# Antibody mutations against ferrous iron transport protein A

The antibody Fv studied here covers a surface of ferrous iron transport protein A formed by its N-terminal loop, neighbouring strands and nearby loops and helices, where charged and hydrophobic side chains lie close together. All structures and binding effects below come from computation, not measurement.

Target sequence: MKEKLIPLNLLPIGGFARVKELVSEGSARRRMLDLGLITDTKVESLRKSPSGDPIAYEIRGTVIALRSEEASKILVEAIEK

Starting design: VH: QVQLQESGPGLVKPSETLSLTCTVSGFSISISALHWVRQAPGKGLEWLGVIYIENLTLYNTPFTSRLTISVDTSKNQFSLKLSSVTAADTAVYYCARGSSKALRHWGQGTLVTVSS VL: EIVLTQSPDFQSVTPKEKVTITCRASQSVYNNLHWYQQKPDQSPKLLIKHASTLESGIPSRFSGSGSGTDFTLTINSLEAEDAATYYCQQSFTGSRTFGQGTKLEIK

Modelled complex:
């Protein structure tokens, strides 16, 4: 299957993906790397907050909340479980 | 069968805008990382920027105020505009396709000379 | 801001010899280091990706090693066609950076 990148915030709730690119620089990029969003890390979109943003994601066994503006700069490839 | 080809004027006057187009084939432009790299005569390679899906861009810091990279998926093209050029912008300009964060496929390059 | 410093800037070499080029990063780039070959009047050509993975179609006499800050490109039996300028490039940061280049000439 050809690689198809989507912004993480567009991954459907319950969907799985692998991290492919970070479209950020400086401290924002360092923060994402520190959260474990390195290449090929598996991520699951868990649920939206009551207001619809942020969304909770599972990253290497840890649940992290990311707002849409943050998640949109994390490019992922959707996968099956 | 992946191909990239740069096109545009070879001569640009100082203070004007350098405008180049890269025409691509053999891959889907909408799902690729698309880069511009330049090389001044006799000098090394200088990365300019990248465009991803959803028009997400990153530019090399010295160029953030002058550089625009854009995509036209209907024409299978992406482009570079560099404003307010000087002689220092004289270079061979390459477009390139990223794969697994490396620059796997390169165009042939086009020389742009900035001269009055 | 990651600076890549290559050594040497120039090297004049005899065919069949082993050639080693180094690239040092100003901070760790892990394995996000790639090597390119550029012959005169040609586009760069990817040789090695992710420090040590040989690109398809590249002769096995080319190899790469290292991680973190210190990387090496090795040509294990130089051929005349290997006369070129070699660049390392990091992709750890969003802004990519190239080394200054190493020019190889045949004696």
């Amino acid at each position: 299957m050809k690689e198809k990148l989507i912004p993480l915030n567009l991954l459907p709730i319950g969907g799985f993906a692998r991290v492919k690119e970070l479209v950020s620089e400086g401290s924002a990029r360092r923060r994402m790397l520190d959260l474990g969003l390195i290449t090929d890390t598996k991520v699951e979109s868990l649920r939206k907050s009551p207001s619809g943003d942020p969304i909770a994601y599972e990253i290497r066994g840890t649940v992290i909340a990311l707002r849409s503006e943050e998640a949109s700069k994390i490019l992922v490839e959707a996968i099956e479980k | 069968q992946v191909q990239l080809q740069e096109s545009g004027p070879g001569l640009v006057k100082p203070s004007e805008t350098l405008s180049l187009t890269c025409t691509v084939s053999g891959f889907s432009i909408s799902i690729s990382a698309l880069h511009w790299v330049r090389q001044a005569p006799g000098k090394g390679l200088e990365w300019l920027g990248v465009i991803y899906i959803e028009n997400l861009t990153l530019y090399n810091t010295p160029f953030t105020s002058r550089l625009t990279i854009s995509v036209d998926t209907s024409k299978n093209q992406f482009s570079l505009k560099l404003s307010s050029v000087t002689a220092a912008d004289t270079a061979v300009y390459y477009c390139a396709r990223g794969s697994s964060k490396a620059l796997r496929h390169w165009g042939q390059g086009t020389l742009v000379t900035v001269s009055s | 801001e990651i600076v890549l410093t290559q050594s040497p800037d120039f090297q004049s070499v005899t065919p069949k010899e082993k050639v080693t080029i180094t690239c040092r990063a100003s901070q760790s780039v892990y394995n996000n280091l790639h090597w390119y070959q550029q012959k005169p009047d040609q586009s760069p050509k990817l040789l090695i990706k992710h420090a040590s993975t040989l690109e398809s179609g590249i002769p096995s006499r080319f190899s790469g090693s290292g991680s973190g800050t210190d990387f090496t490109l090795t040509i294990n039996s130089l051929e005349a066609e290997d006369a070129a300028t070699y660049y390392c490039q990091q992709s750890f940061t969003g802004s990519r950076t190239f080394g200054q280049g190493t020019k190889l000439e045949i004696k």

HC and LC mark the binder's heavy and light chains, each numbered sequentially. Every variant is made from, and compared with, the reference: the best design so far.

## 1. HC Y52F, I53L and T57I

Problem: Would HC Y52F, I53L and T57I together compromise the binder's hold?

Solution: Yes, a weaker hold is predicted, so the start remains the reference. HC Y52 hydrogen-bonds to target E21, HC I53 rests against target I6, P7 and L75, and HC T57 grazes target V23. The variant cannot be placed reliably. Losing the tyrosine hydroxyl may matter, but no mutation is isolated.

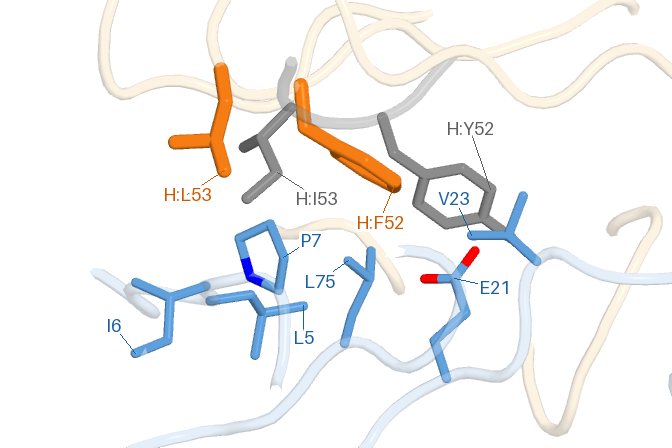
HC I53L and Y52F (old side chains gray, new orange) beside target P7, E21, V23 and L75 (blue). Here and below, any dashes link polar atoms that lie close in one sampled model; only those that persist from model to model count as bonds in the text.

## 2. HC Y52W, E54D and L58I

Problem: How is binding affected by HC Y52W, E54D and L58I?

Solution: Negatively, the prediction says, and the reference stands. Besides HC Y52's bond to target E21, the mutations put at risk HC L58's packing against target V23 and S24 and HC E54's faint contact with target P7. Without a dependable structure, the cause stays open.

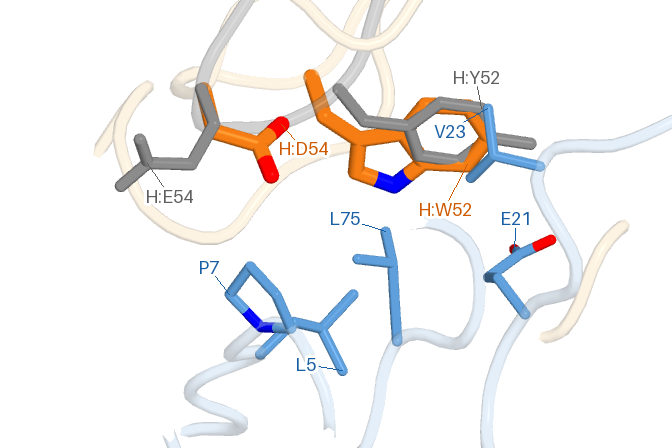
HC Y52W and E54D, laid onto the reference pose, near target P7, E21 and V23.

## 3. HC I31D, I53P and K101S

Problem: Rate HC I31D, I53P and K101S together: helps, hurts, or neutral?

Solution: The set helps predicted binding and is carried forward. HC D31 keeps the packing against target K4 and adds a backbone-to-backbone hydrogen bond with target L5. HC P53 sits against target L5 instead of I6, P7 and L75. HC S101 trades a hydrogen bond to target T39 for one to the K20 backbone, and removes a positive charge near target R29. No single mutation can claim the gain.

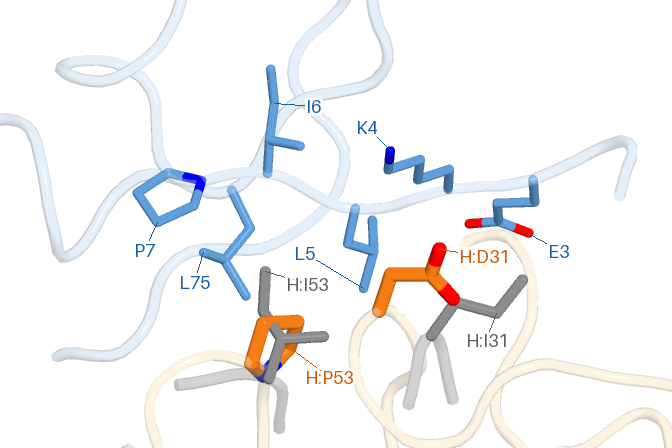
HC I53P and I31D beside target K4, L5, I6 and P7.

## 4. LC S95R

Problem: May I ask whether LC S95R is bad news for binding?

Solution: No, the prediction is good news, and the mutation joins the reference. Serine hydrogen-bonds to target E25, whereas arginine forms a salt bridge with it. A positive partner plausibly suits this acidic loop residue better.

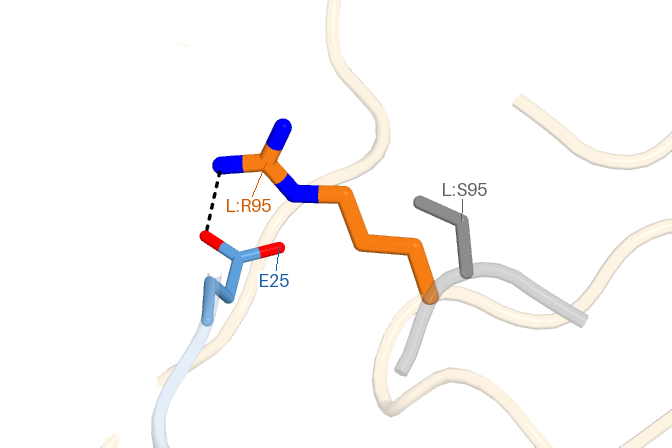
LC S95R beside target E25.

## 5. LC G94R

Problem: Say we introduce LC G94R. Gain, loss, or no real change in binding?

Solution: A large predicted loss, so glycine stays. It only brushes target L22 and R29, and the variant has no trustworthy pose. Arginine may crowd the site, repel target R29 or distort a loop shape that needs glycine.

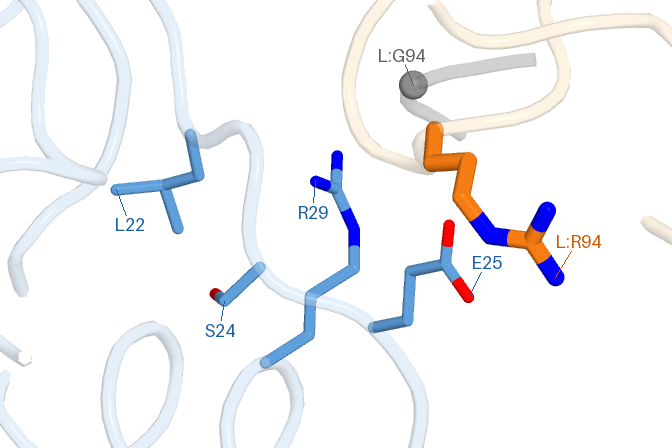
LC G94R near target L22, E25 and R29.

## 6. HC P53M

Problem: Is HC P53M deleterious to binding?

Solution: Yes, it is computed to be deleterious, and proline is kept. Both residues lie against target L5, so the contacts do not explain the difference. Proline's rigidity may help shape CDR-H2.

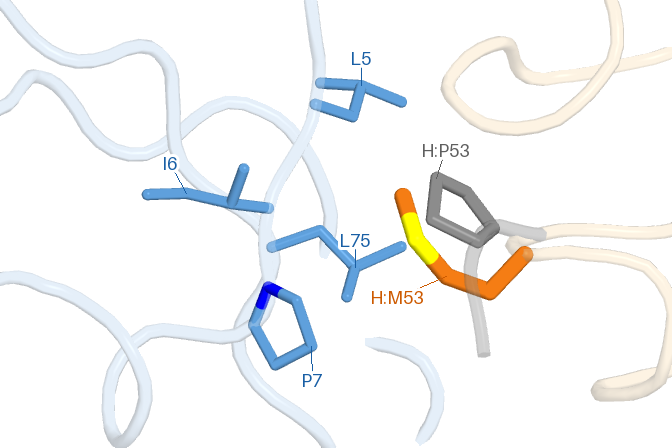
HC P53M near target L5, I6, P7 and L75.

## 7. HC L56D

Problem: Would HC L56D compromise the binder's hold?

Solution: Yes, severely in the prediction, so leucine remains. It packs against target V23, while the aspartate variant cannot be positioned with confidence. A carboxylate is probably a poor neighbour for this hydrophobic strand residue.

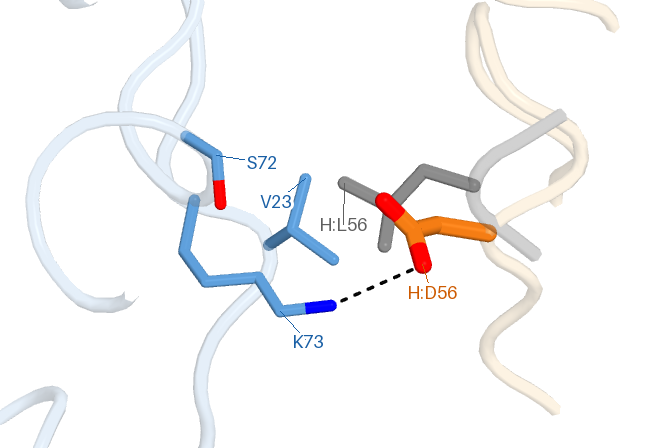
HC L56D near target V23, S72 and K73.

## 8. HC A33V

Problem: How is binding affected by HC A33V?

Solution: Very negatively, as modelled, and the reference is unchanged. This CDR-H1 alanine just reaches target L5. No reliable complex emerges with valine, perhaps because a branched side chain lacks room.

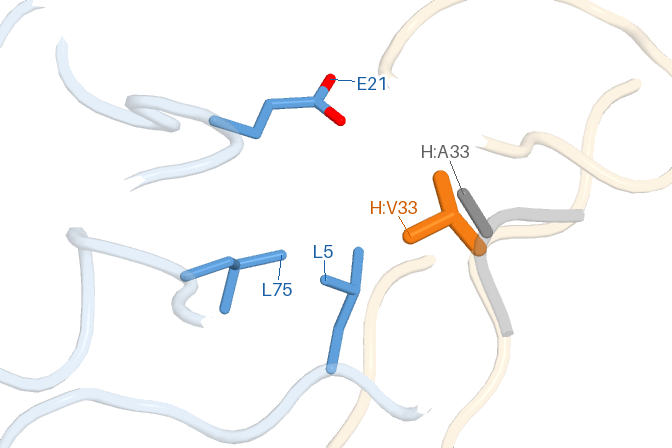
HC A33V near target L5, E21 and L75.

## 9. HC R104D

Problem: Rate HC R104D: helps, hurts, or neutral?

Solution: It is predicted to help and enters the reference. Neither residue touches the target steadily, so the effect appears indirect. Target K2 gains packing from HC F27, a salt bridge from HC D31 and a hydrogen bond from HC S32, while HC S99 loses its hydrogen bond to target E3. Reversing a positive charge in CDR-H3 may make the binder more welcoming to that lysine.

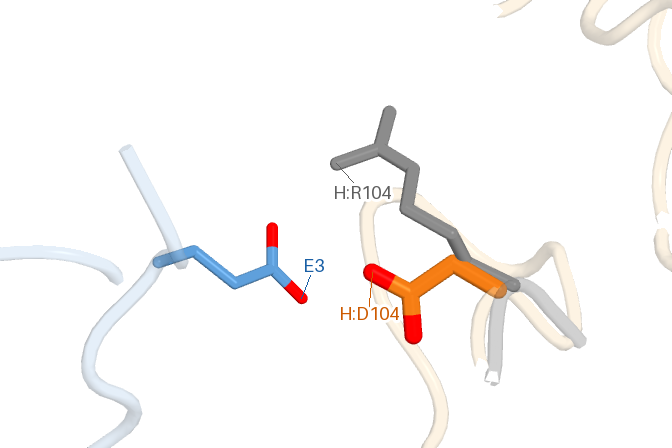
HC R104D with target E3.

## 10. HC L56R

Problem: Would you say HC L56R is bad news for binding?

Solution: Yes, very bad news by prediction, and it is dropped. In this reference the leucine lightly touches target V23, S72 and L75; arginine yields no credible pose. Since aspartate also fares badly, the position seems to favor hydrophobicity over either charge.

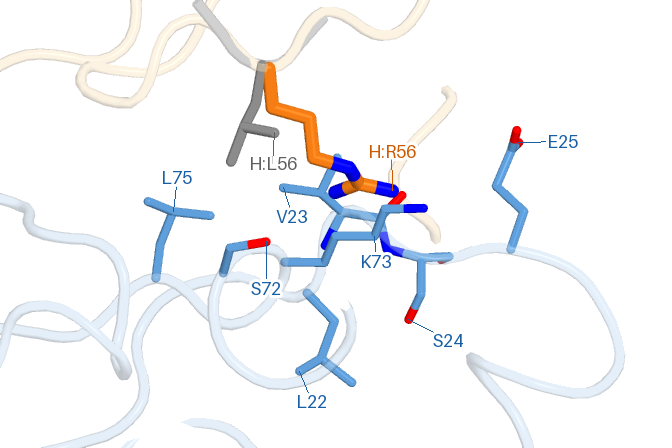
HC L56R, laid onto the reference pose, near target V23, S72, K73 and L75.

## 11. HC S101T

Problem: Say we build in HC S101T. Gain, loss, or no real change?

Solution: A large loss in computed binding, so the reference holds. Serine now hydrogen-bonds to target E21, whereas threonine merely skims target K20 and E21. The bonds from HC D31 and S32 to target K2 also vanish, suggesting that branching near the backbone shifts the wider fit.

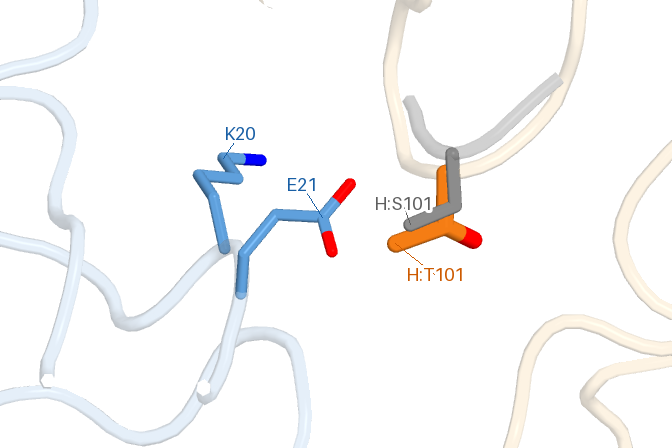
HC S101T beside target K20 and E21.

## 12. HC Y52H

Problem: Is HC Y52H deleterious to binding?

Solution: Yes, strongly so in the model, and tyrosine is retained. It hydrogen-bonds to target E21 and packs against target E21, V23 and L75. The variant's placement is uncertain; the shorter, more polar histidine probably cannot do both jobs.

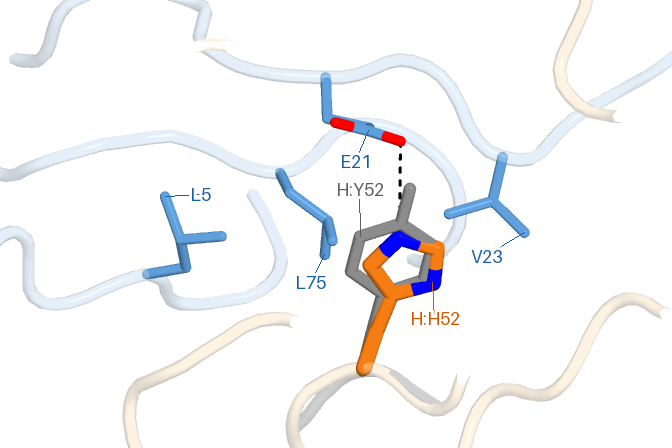
HC Y52H near target E21, V23 and L75.

## 13. HC F27M

Problem: Would HC F27M compromise the binder's hold?

Solution: Yes, a much looser hold is expected, so phenylalanine stays. Its ring lies against target K2, while methionine makes no lasting contact. HC D31 and S32 lose their bonds to target K2, and HC S100 its backbone hydrogen bond to target E3. The ring may brace CDR-H1.

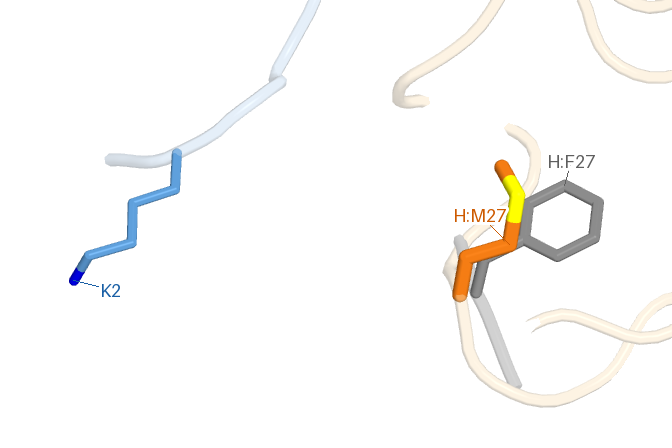
HC F27M beside target K2.

## 14. HC S101K

Problem: How is binding affected by HC S101K?

Solution: Very positively, by prediction, making this the new reference. Lysine replaces serine's hydrogen bond to target E21 with packing, and reaches target T39 for a hydrogen bond. HC S32 gains packing against target K2 as HC F27 loses it, HC L56 meets target K73, and HC S100 adds a hydrogen bond to target E3. Lysine's length probably allows what serine and threonine cannot. It is also the starting residue, so variant 3 may improve despite HC K101S, although the surroundings differ.

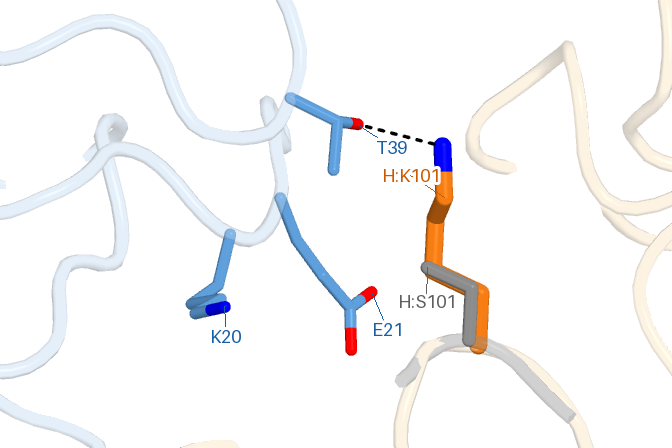
HC S101K near target K20, E21 and T39.

## 15. HC Y52I

Problem: Rate HC Y52I: helps, hurts, or neutral?

Solution: It hurts predicted binding greatly and is not kept. Tyrosine still bonds to target E21 and covers target V23 and L75, while isoleucine gives no convincing pose. Hydrophobicity without the ring and hydroxyl appears insufficient.

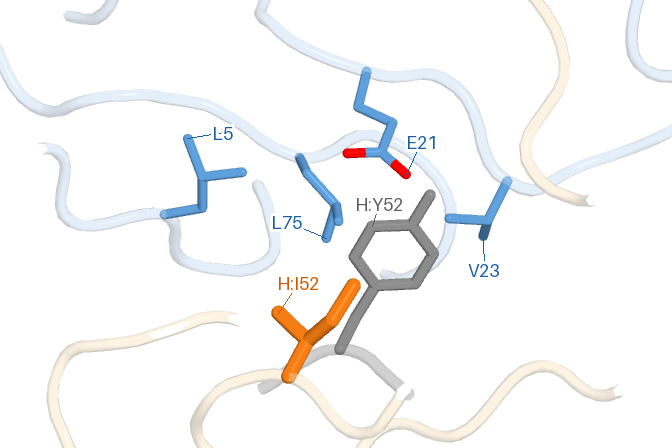
HC Y52I near target E21, V23 and L75.

## 16. LC G94K

Problem: May I ask whether LC G94K is bad news for binding?

Solution: Yes, the predicted harm is large, and glycine remains. It sits just within reach of target L22 and R29, and the lysine variant cannot be placed dependably. As with arginine, bulk, positive charge or lost backbone freedom could be responsible.

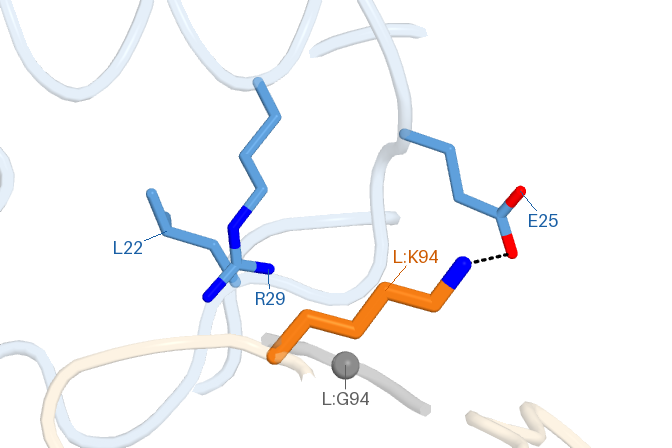
LC G94K near target L22, E25 and R29.

## What this target wants

Variant 14 is the best overall, with far better predicted binding than the start and a confidently modelled interface. It carries HC I31D, I53P and R104D and LC S95R.

Final design: VH: QVQLQESGPGLVKPSETLSLTCTVSGFSISDSALHWVRQAPGKGLEWLGVIYPENLTLYNTPFTSRLTISVDTSKNQFSLKLSSVTAADTAVYYCARGSSKALDHWGQGTLVTVSS VL: EIVLTQSPDFQSVTPKEKVTITCRASQSVYNNLHWYQQKPDQSPKLLIKHASTLESGIPSRFSGSGSGTDFTLTINSLEAEDAATYYCQQSFTGRRTFGQGTKLEIK

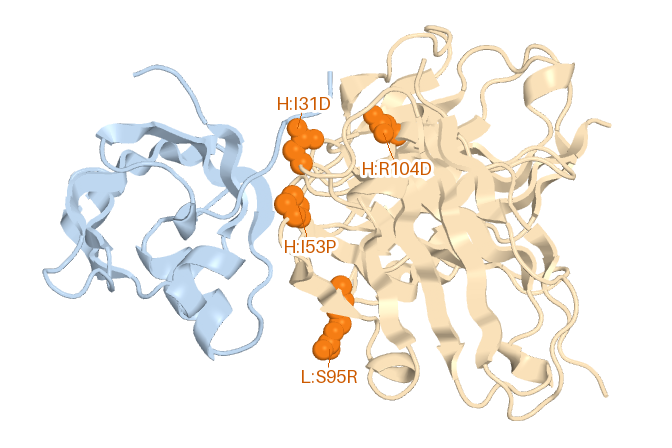
The final complex, target pale blue and binder pale orange, with side chains that differ from the start as orange spheres.

On the target's strands, the predictions favor tyrosine at HC 52, bonding to target E21 and covering V23 and L75, with hydrophobic HC L56 and L58 alongside. They favor long, basic side chains around the acidic residues: LC R95 and R96 pair with target E25 and E21 respectively, and HC K101 lies along target E21 and reaches T39.

On the target's N-terminal loop, the favored design offers acidic HC D31 and polar HC S32 to target K2, HC S100 to target E3, and HC P53 to target L5. Aromatic HC F27 and acidic HC D104 seem to support this indirectly.

The predictions disfavor replacing HC Y52, charge at HC 56, methionine at HC 27 or 53, valine at HC 33, threonine or serine at HC 101, and long basic side chains in place of LC G94.